# Redesigning a minibinder for an ArsR family regulator

The target was an ArsR family transcriptional regulator from Anaerolineae, possibly a single domain of the full protein. The site lay mostly along a helical stretch near its N terminus, where lysines and arginines alternate with small and nonpolar side chains. A 92-residue minibinder met it with its second and third helices and nearby loops.

Target sequence: MTISKEEAKAISELMIAKRKEHVETAKAAQQLVKENNAIRRKLKKALKSGPHTIPQLAEETGMETVDVLWHIAAMEKYGAVIEVGMDEDEEYYTYSLAKGVKK

Starting binder: SEELKKELEQVLEELDGLEESLKELLEEGFEDPEEEFLAEFQIFLIVIGKEIIEIILEYDPLSDEEAKEFIKDAREEIQFVRSFIREVKRNR

Backbone model:
């Protein structure tokens, strides 16, 4: 059904204002996704040479150990990374890229 | 405001294209649930944005200045969505 121009104005203004709030939320979320992807690309690059422990990844990337752990845990949960063993001293698990692992 | 109508129609077409691209990415699947949610949320916002444009084109309810501001904001949003799509494709 048709509506008046005044009704269309009121509806348009309301929809624009409410939508704008959500657009700003989406922009903020996109920035976070982009930042996380950049960090995870660094970790993937390091893992291309073979399995690494969390401390080895932190050393190679210049990241704090807690941040490496957080991202590796997320990547493992999503299947991008897998645990493949333990280091020589059996203190730390080693991680590898899931893609390209034949075993 | 014939110029603004033309710009709104152009924005509408760009939003249609972005919606299609995002739906294709969802069909292919996401490993990261945060990316998947964001893709779905952006589709929702695009659909509402298209509805707003359709109201504006049919009833001409906004001043030229209000319409220009909406178009400017919509074009910025389009660039953010394009950047998101590029980022997702880079990581696949």
């Amino acid at each position: 059904m048709t509506i008046s121009k005044e009704e269309a104005k009121a509806i348009s203004e309301l929809m624009i204002a409410k939508r704008k709030e959500h657009v700003e939320t989406a922009k903020a979320a996109q920035q976070l996704v982009k930042e996380n992807n950049a960090i995870r690309r660094k970790l993937k690059k390091a893992l291309k040479s073979g399995p690494h422990t969390i401390p080895q990844l932190a050393e190679e990337t210049g990241m704090e150990t807690v941040d490496v752990l957080w991202h590796i845990a997320a990547m493992e949960k999503y299947g991008a990374v897998i645990e493949v063993g333990m280091d020589e001293d059996e203190e730390y698990y080693t991680y590898s890229l899931a893609k390209g692992v034949k075993k | 405001s014939e110029e603004l109508k033309k710009e709104l129609e152009q924005v509408l077409e760009e939003l249609d294209g972005l919606e299609e691209s995002l739906k294709e990415l969802l069909e292919e699947g996401f490993e990261d649930p945060e990316e998947e949610f964001l893709a779905e949320f952006q589709i929702f916002l695009i659909v509402i944005g298209k509805e707003i444009i359709e109201i504006i084109l049919e009833y001409d309810p906004l001043s030229d200045e209000e319409a220009k501001e909406f178009i400017k904001d919509a074009r910025e949003e389009i660039q953010f969505v394009r950047s998101f799509i590029r980022e997702v494709k880079r990581n696949r």

Every structure and binding outcome here is a computed estimate, and none was measured. Each variant was built on, and compared with, the best design so far, called the working design.

## 1. Positions 38 and 59

Benchmarked against the working design, the variant with L to N at position 38 and Y to W at position 59 ranked lower for predicted binding. The binder's L38 had rested on target A26, A29 and Q30, whereas the polar asparagine kept only A29. Tryptophan added target T2 to the tyrosine's contacts with I3 and A8 but lacked its hydrogen bond to the I3 backbone. Either loss could have mattered.

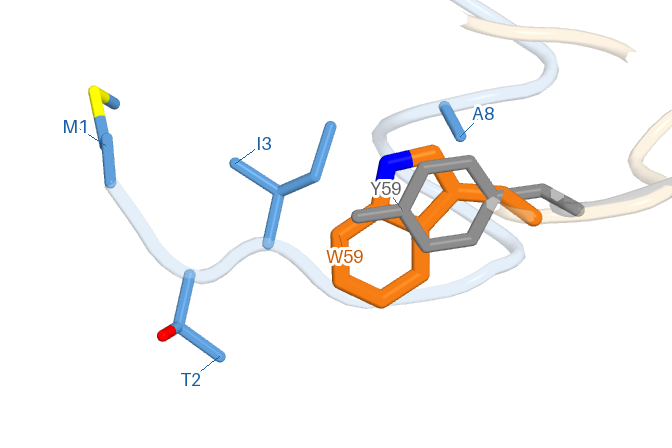
Y to W at position 59 beside target T2, I3 and A8, with the old side chain gray, the new one orange and target residues blue. The close-ups each come from a single predicted structure, whose polar contacts are dashed; a bond that most other predictions lack is treated as absent in the text.

## 2. Positions 41 and 80

Introduced together, F to I at position 41 and F to V at position 80 impaired modelled binding. The binder's F41 ring had covered target H22, T25 and A26, but isoleucine only grazed A26. Valine preserved the contacts with target K27 and Q30, so position 41 seemed the likelier cause.

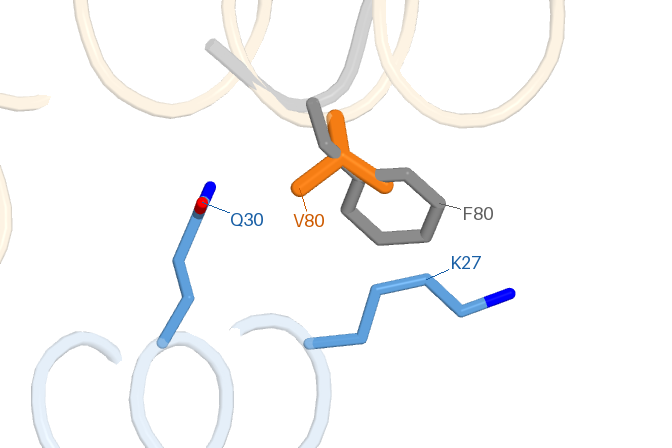
F to V at position 80, with target K27 and Q30.

## 3. Positions 32 and 42

Predicted affinity increased following D to S at position 32 and Q to W at position 42. Glutamine had hardly reached target Q30, while tryptophan hydrogen-bonded to it and lay against V23 and A26, plausibly burying more nonpolar surface. Serine gave up a salt bridge to target R40, but the binder's E34 formed one instead, and its E76 paired with target K27. Both swaps entered the working design.

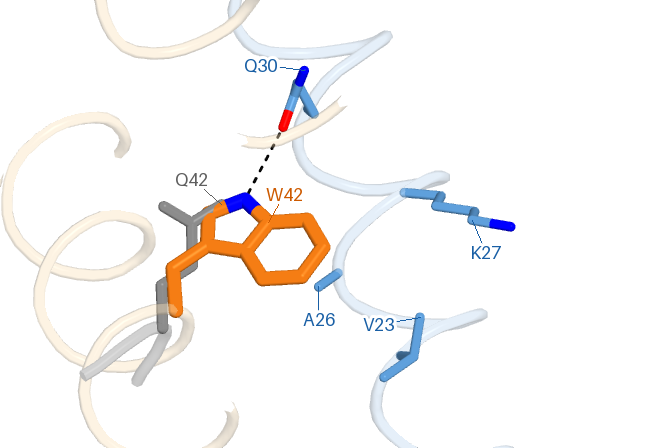
Q to W at position 42, with target V23, A26, K27 and Q30.

## 4. Positions 61 and 77

In a word, the prediction for P to E at position 61 with E to N at position 77 was neutral. The new glutamate traded proline's contact with target A8 for K5 and a hydrogen bond to S12. Asparagine stayed on target V23 but lost the salt bridge to R19. The effects may have been small or offsetting, and the working design stood.

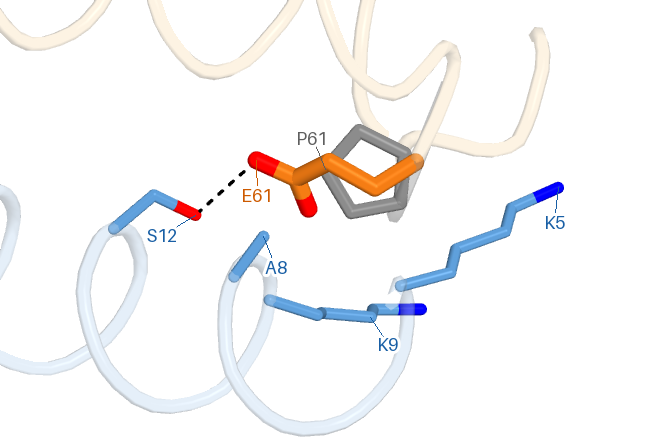
P to E at position 61, with target K5, A8, K9 and S12.

## 5. Positions 31, 61 and 80

For predicted binding, the combination of E to L at position 31, P to M at position 61 and F to Y at position 80 was neutral. Leucine forfeited a salt bridge to target K44, methionine extended the loop's contacts to target K5 and S12, and tyrosine sat much as phenylalanine had. The broader contact at position 61 brought no net gain, and nothing was kept.

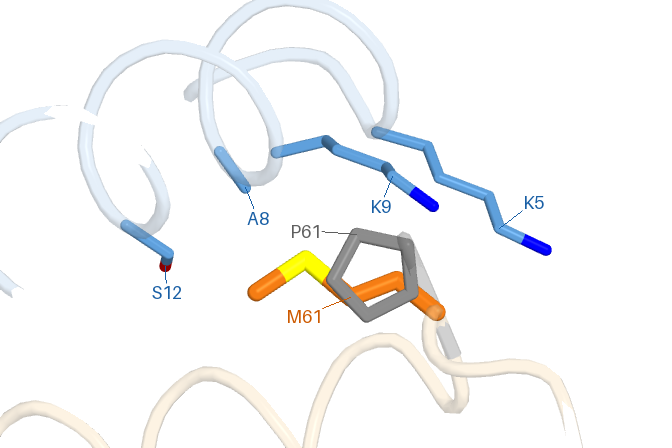
P to M at position 61, with target K5, A8, K9 and S12.

## 6. Positions 41 and 87

The variant with F to Y at position 41 and E to I at position 87 ranked level with the working design for computed binding. Tyrosine retained the ring's packing on target H22, T25 and A26 and added a hydrogen bond to H22. Isoleucine still touched target K34 but lost glutamate's polar links to target N37 and R41, which were apparently dispensable or compensated. Neither swap was adopted.

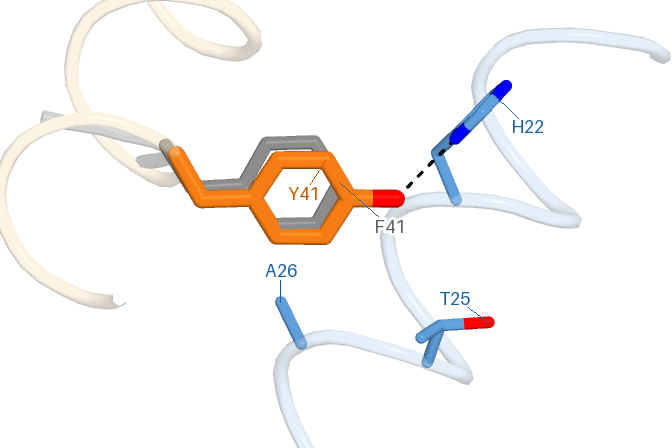
F to Y at position 41, with target H22, T25 and A26.

## 7. Positions 55 and 61

Swapping I to L at position 55 and P to E at position 61 did not appreciably alter predicted binding. The nonpolar contact at position 55 moved from target M15 to I11 and S12, and glutamate again hydrogen-bonded to S12. This end of the site seemed to accept several arrangements, and the working design stayed.

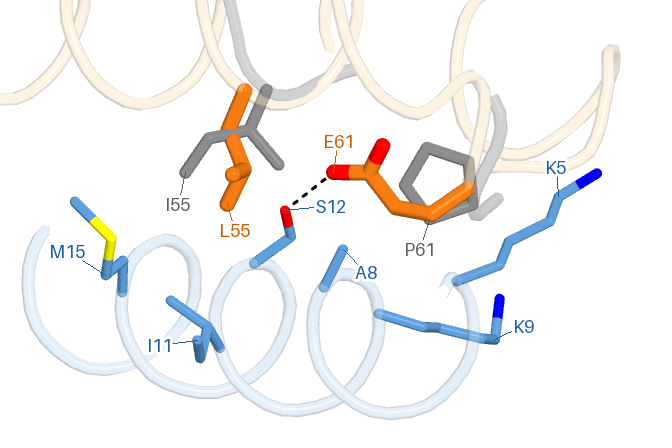
I to L at position 55 and P to E at position 61, with target A8, K9, I11, S12 and M15.

## 8. Positions 52 and 55

Expected affinity was maintained following I to V at position 52 and I to V at position 55. Valine, one carbon shorter, still reached target M15 and I16 from position 52. At position 55 it left M15 and merely brushed A8 and S12, suggesting that close packing there mattered little. Both isoleucines remained.

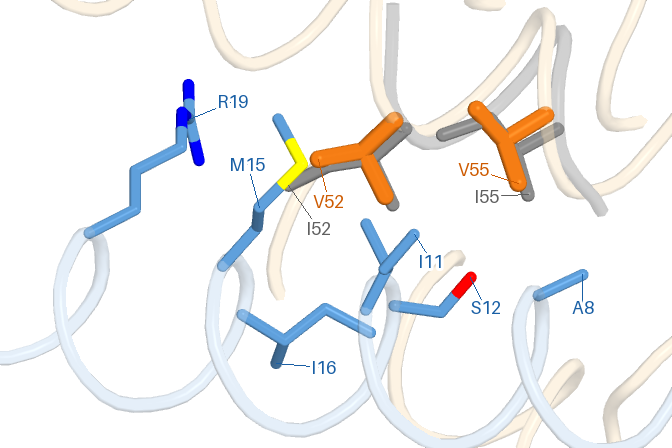
I to V at positions 52 and 55, with target A8, S12, M15 and I16.

## 9. Positions 38 and 80

One word summed up the prediction for L to D at position 38 with F to Q at position 80: worse. Aspartate hydrogen-bonded to the target's Q30 backbone but, of leucine's packing partners, kept only A29. Burying a charge beside alanines is generally costly, which may explain the drop. Glutamine held the contacts with target K27 and Q30, although the neighboring salt bridge from binder E76 to K27 disappeared.

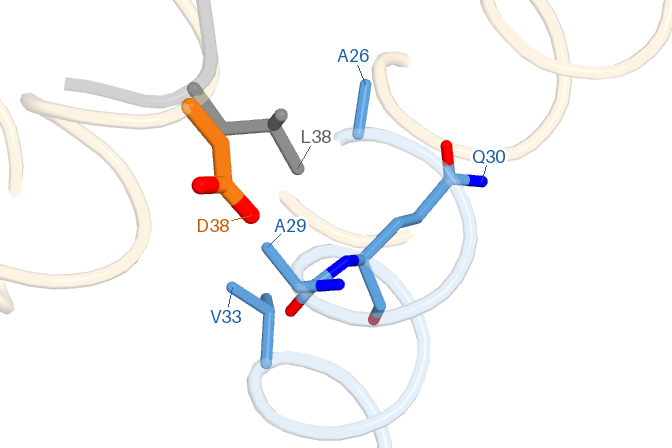
L to D at position 38, with target A26, A29, Q30 and V33.

## 10. Positions 33, 69 and 84

For modelled binding, P to K at position 33, E to D at position 69 and F to Y at position 84 were jointly neutral. Lysine leaned on target Y78 as proline had, and tyrosine took phenylalanine's place on target Q30. The shorter aspartate lost only a marginal contact with target K20. The interface changed little, and the swaps were set aside.

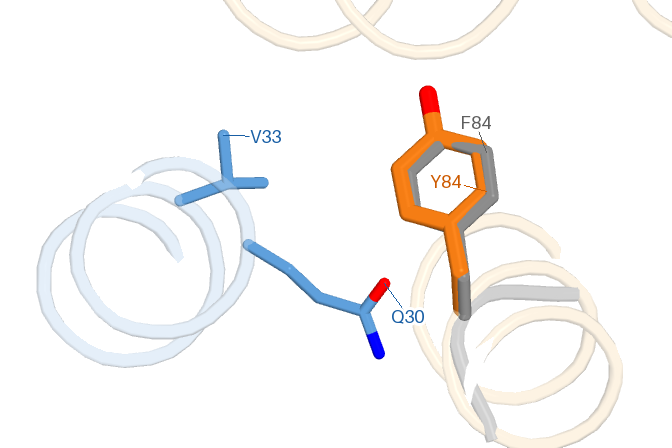
F to Y at position 84, with target Q30 and V33.

## 11. Positions 38, 45 and 84

Against the working design, the variant with L to G at position 38, L to Q at position 45 and F to W at position 84 ranked far lower for predicted binding. Glycine, which has no side chain and tends to destabilize helices, left target A26 and A29. Glutamine lost leucine's packing on target H22, while tryptophan stayed on Q30. Nearby, binder F41 slipped off target T25 and binder W42 lost its hydrogen bond. Removing both leucines probably loosened the center of the interface.

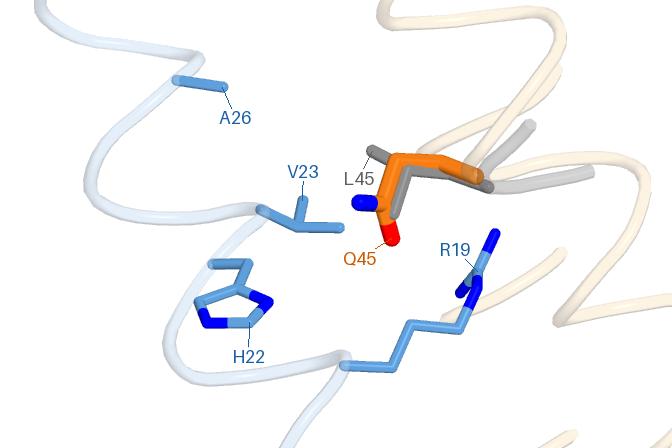
L to Q at position 45, with target R19, H22, V23 and A26.

## 12. Positions 41 and 90

Placed in the working design, F to Y at position 41 and R to Y at position 90 left computed binding essentially unchanged. Tyrosine at position 41 again hydrogen-bonded to target H22. Tyrosine at position 90 kept the contact with target R41 while removing a positive charge beside it. Both changes looked chemically favorable, so the contacts did not explain the flat result. Neither was retained.

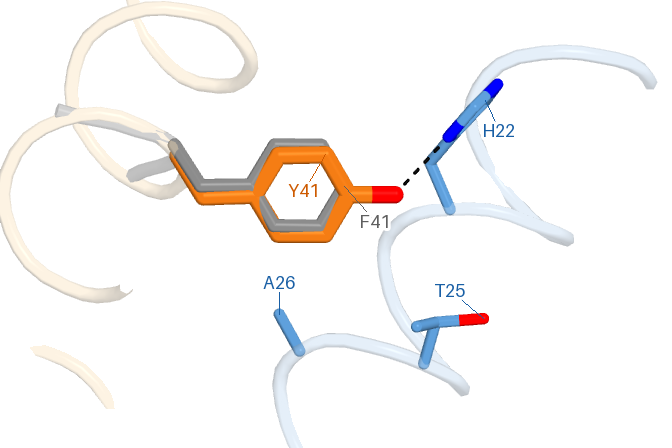
F to Y at position 41, with target H22, T25 and A26.

## 13. Positions 59 and 61

Predicted affinity held steady following Y to F at position 59 and P to V at position 61. Phenylalanine covered target I3 and A8 like the tyrosine, whose hydrogen bond was already absent in the working design. Valine matched proline's packing on target A8 and K9 and added a backbone hydrogen bond to K9. These near-equivalent swaps were not carried forward.

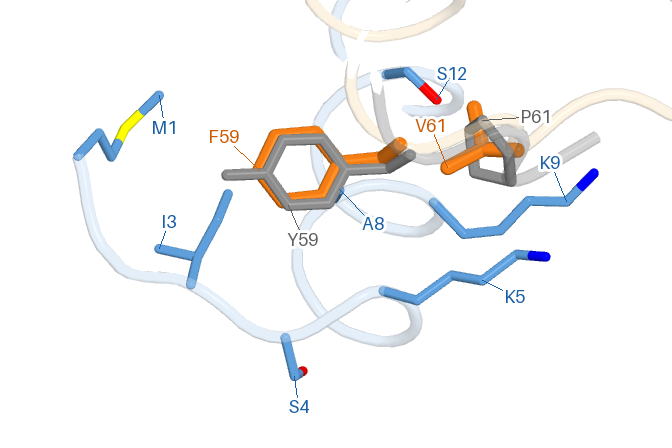
Y to F at position 59 and P to V at position 61, with target I3, A8 and K9.

## 14. Positions 34, 45 and 48

Put in a word, the prediction for E to D at position 34, L to I at position 45 and I to E at position 48 was better. Aspartate preserved the links to target V33, N36 and R40. Isoleucine at position 45 kept target H22 and V23 and added packing on R19. Glutamate at position 48 still lay along R19 but also hydrogen-bonded to H22, and an acid plausibly suited these basic neighbors. Farther away, binder S32 and E36 gained hydrogen bonds to target R40 and Y78, respectively. No swap could be credited alone, and all three joined the working design.

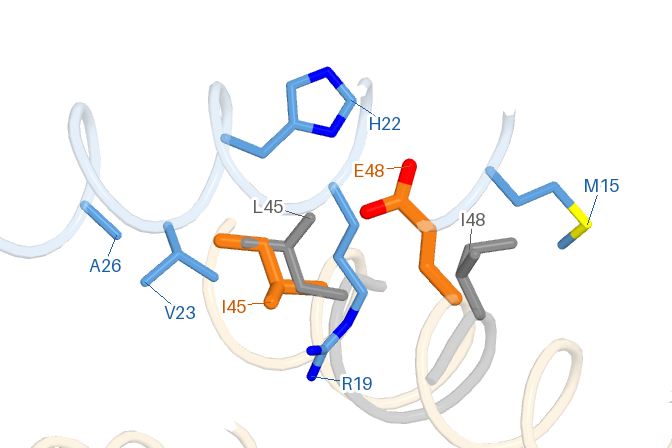
L to I at position 45 and I to E at position 48, with target R19, H22 and V23.

## 15. Positions 61 and 83

For expected binding, P to V at position 61 with S to E at position 83 was neutral. Valine behaved as before on target A8 and K9. Serine had scarcely met target Q30, whereas glutamate formed a salt bridge with target K34. Such pairs compete with water at a protein's surface, perhaps explaining the lack of benefit. The working design was unchanged.

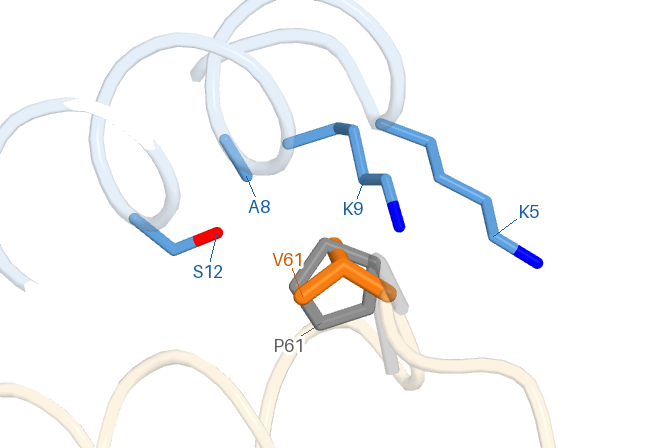
P to V at position 61, with target K5, A8, K9 and S12.

## 16. Positions 34 and 42

Compared with the working design, the variant with D to L at position 34 and W to T at position 42 ranked lower for modelled binding. Leucine touched target L32 and V33 but could not replace aspartate's hydrogen bond to N36 or salt bridge to R40. The small threonine made no lasting contact where tryptophan had engaged target A26 and Q30. Both losses may have contributed.

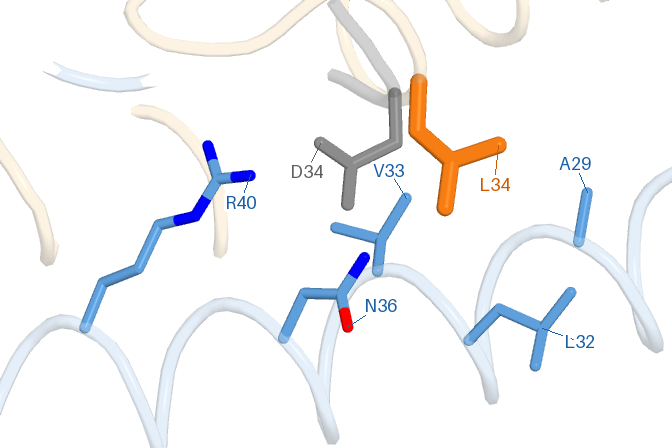
D to L at position 34, with target L32, V33, N36 and R40.

## The resulting design

The best design was variant 14, carrying S32, D34, W42, I45 and E48. Its predicted binding ranked far above that of the starting binder, and its interface was modelled with confidence.

Final binder: SEELKKELEQVLEELDGLEESLKELLEEGFESPDEEFLAEFWIFIIVEGKEIIEIILEYDPLSDEEAKEFIKDAREEIQFVRSFIREVKRNR

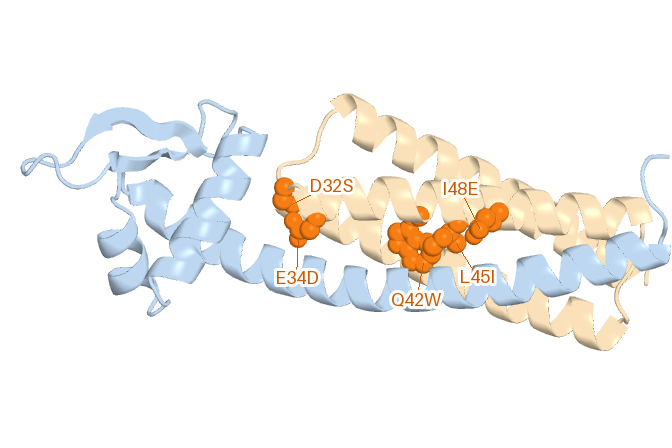
The final complex, with the target pale blue, the binder pale orange and the side chains that differ from the start shown as orange spheres.

## What the predictions favored

Because swaps always came in groups, preferences at single positions remained inferences. The interface appeared to rest on the binder's second helix, where large side chains covered the target from H22 to Q30. The predictions favored leucine at position 38, phenylalanine or tyrosine at 41, tryptophan at 42 and a branched nonpolar residue at 45. On either side they favored acids: at position 34, facing target N36 and R40, and at 48, facing target R19 and H22.

Binder positions 55 and 61 tolerated several side chains, and extra polar contacts at 61 or 83 brought no evident gain. An aromatic ring was the safer choice at position 80, although smaller residues there were tried only alongside other losses.

The predictions argued against a polar residue or glycine at position 38, a smaller residue at 41 or 42, glutamine at 45, and a nonpolar replacement for the acid at 34.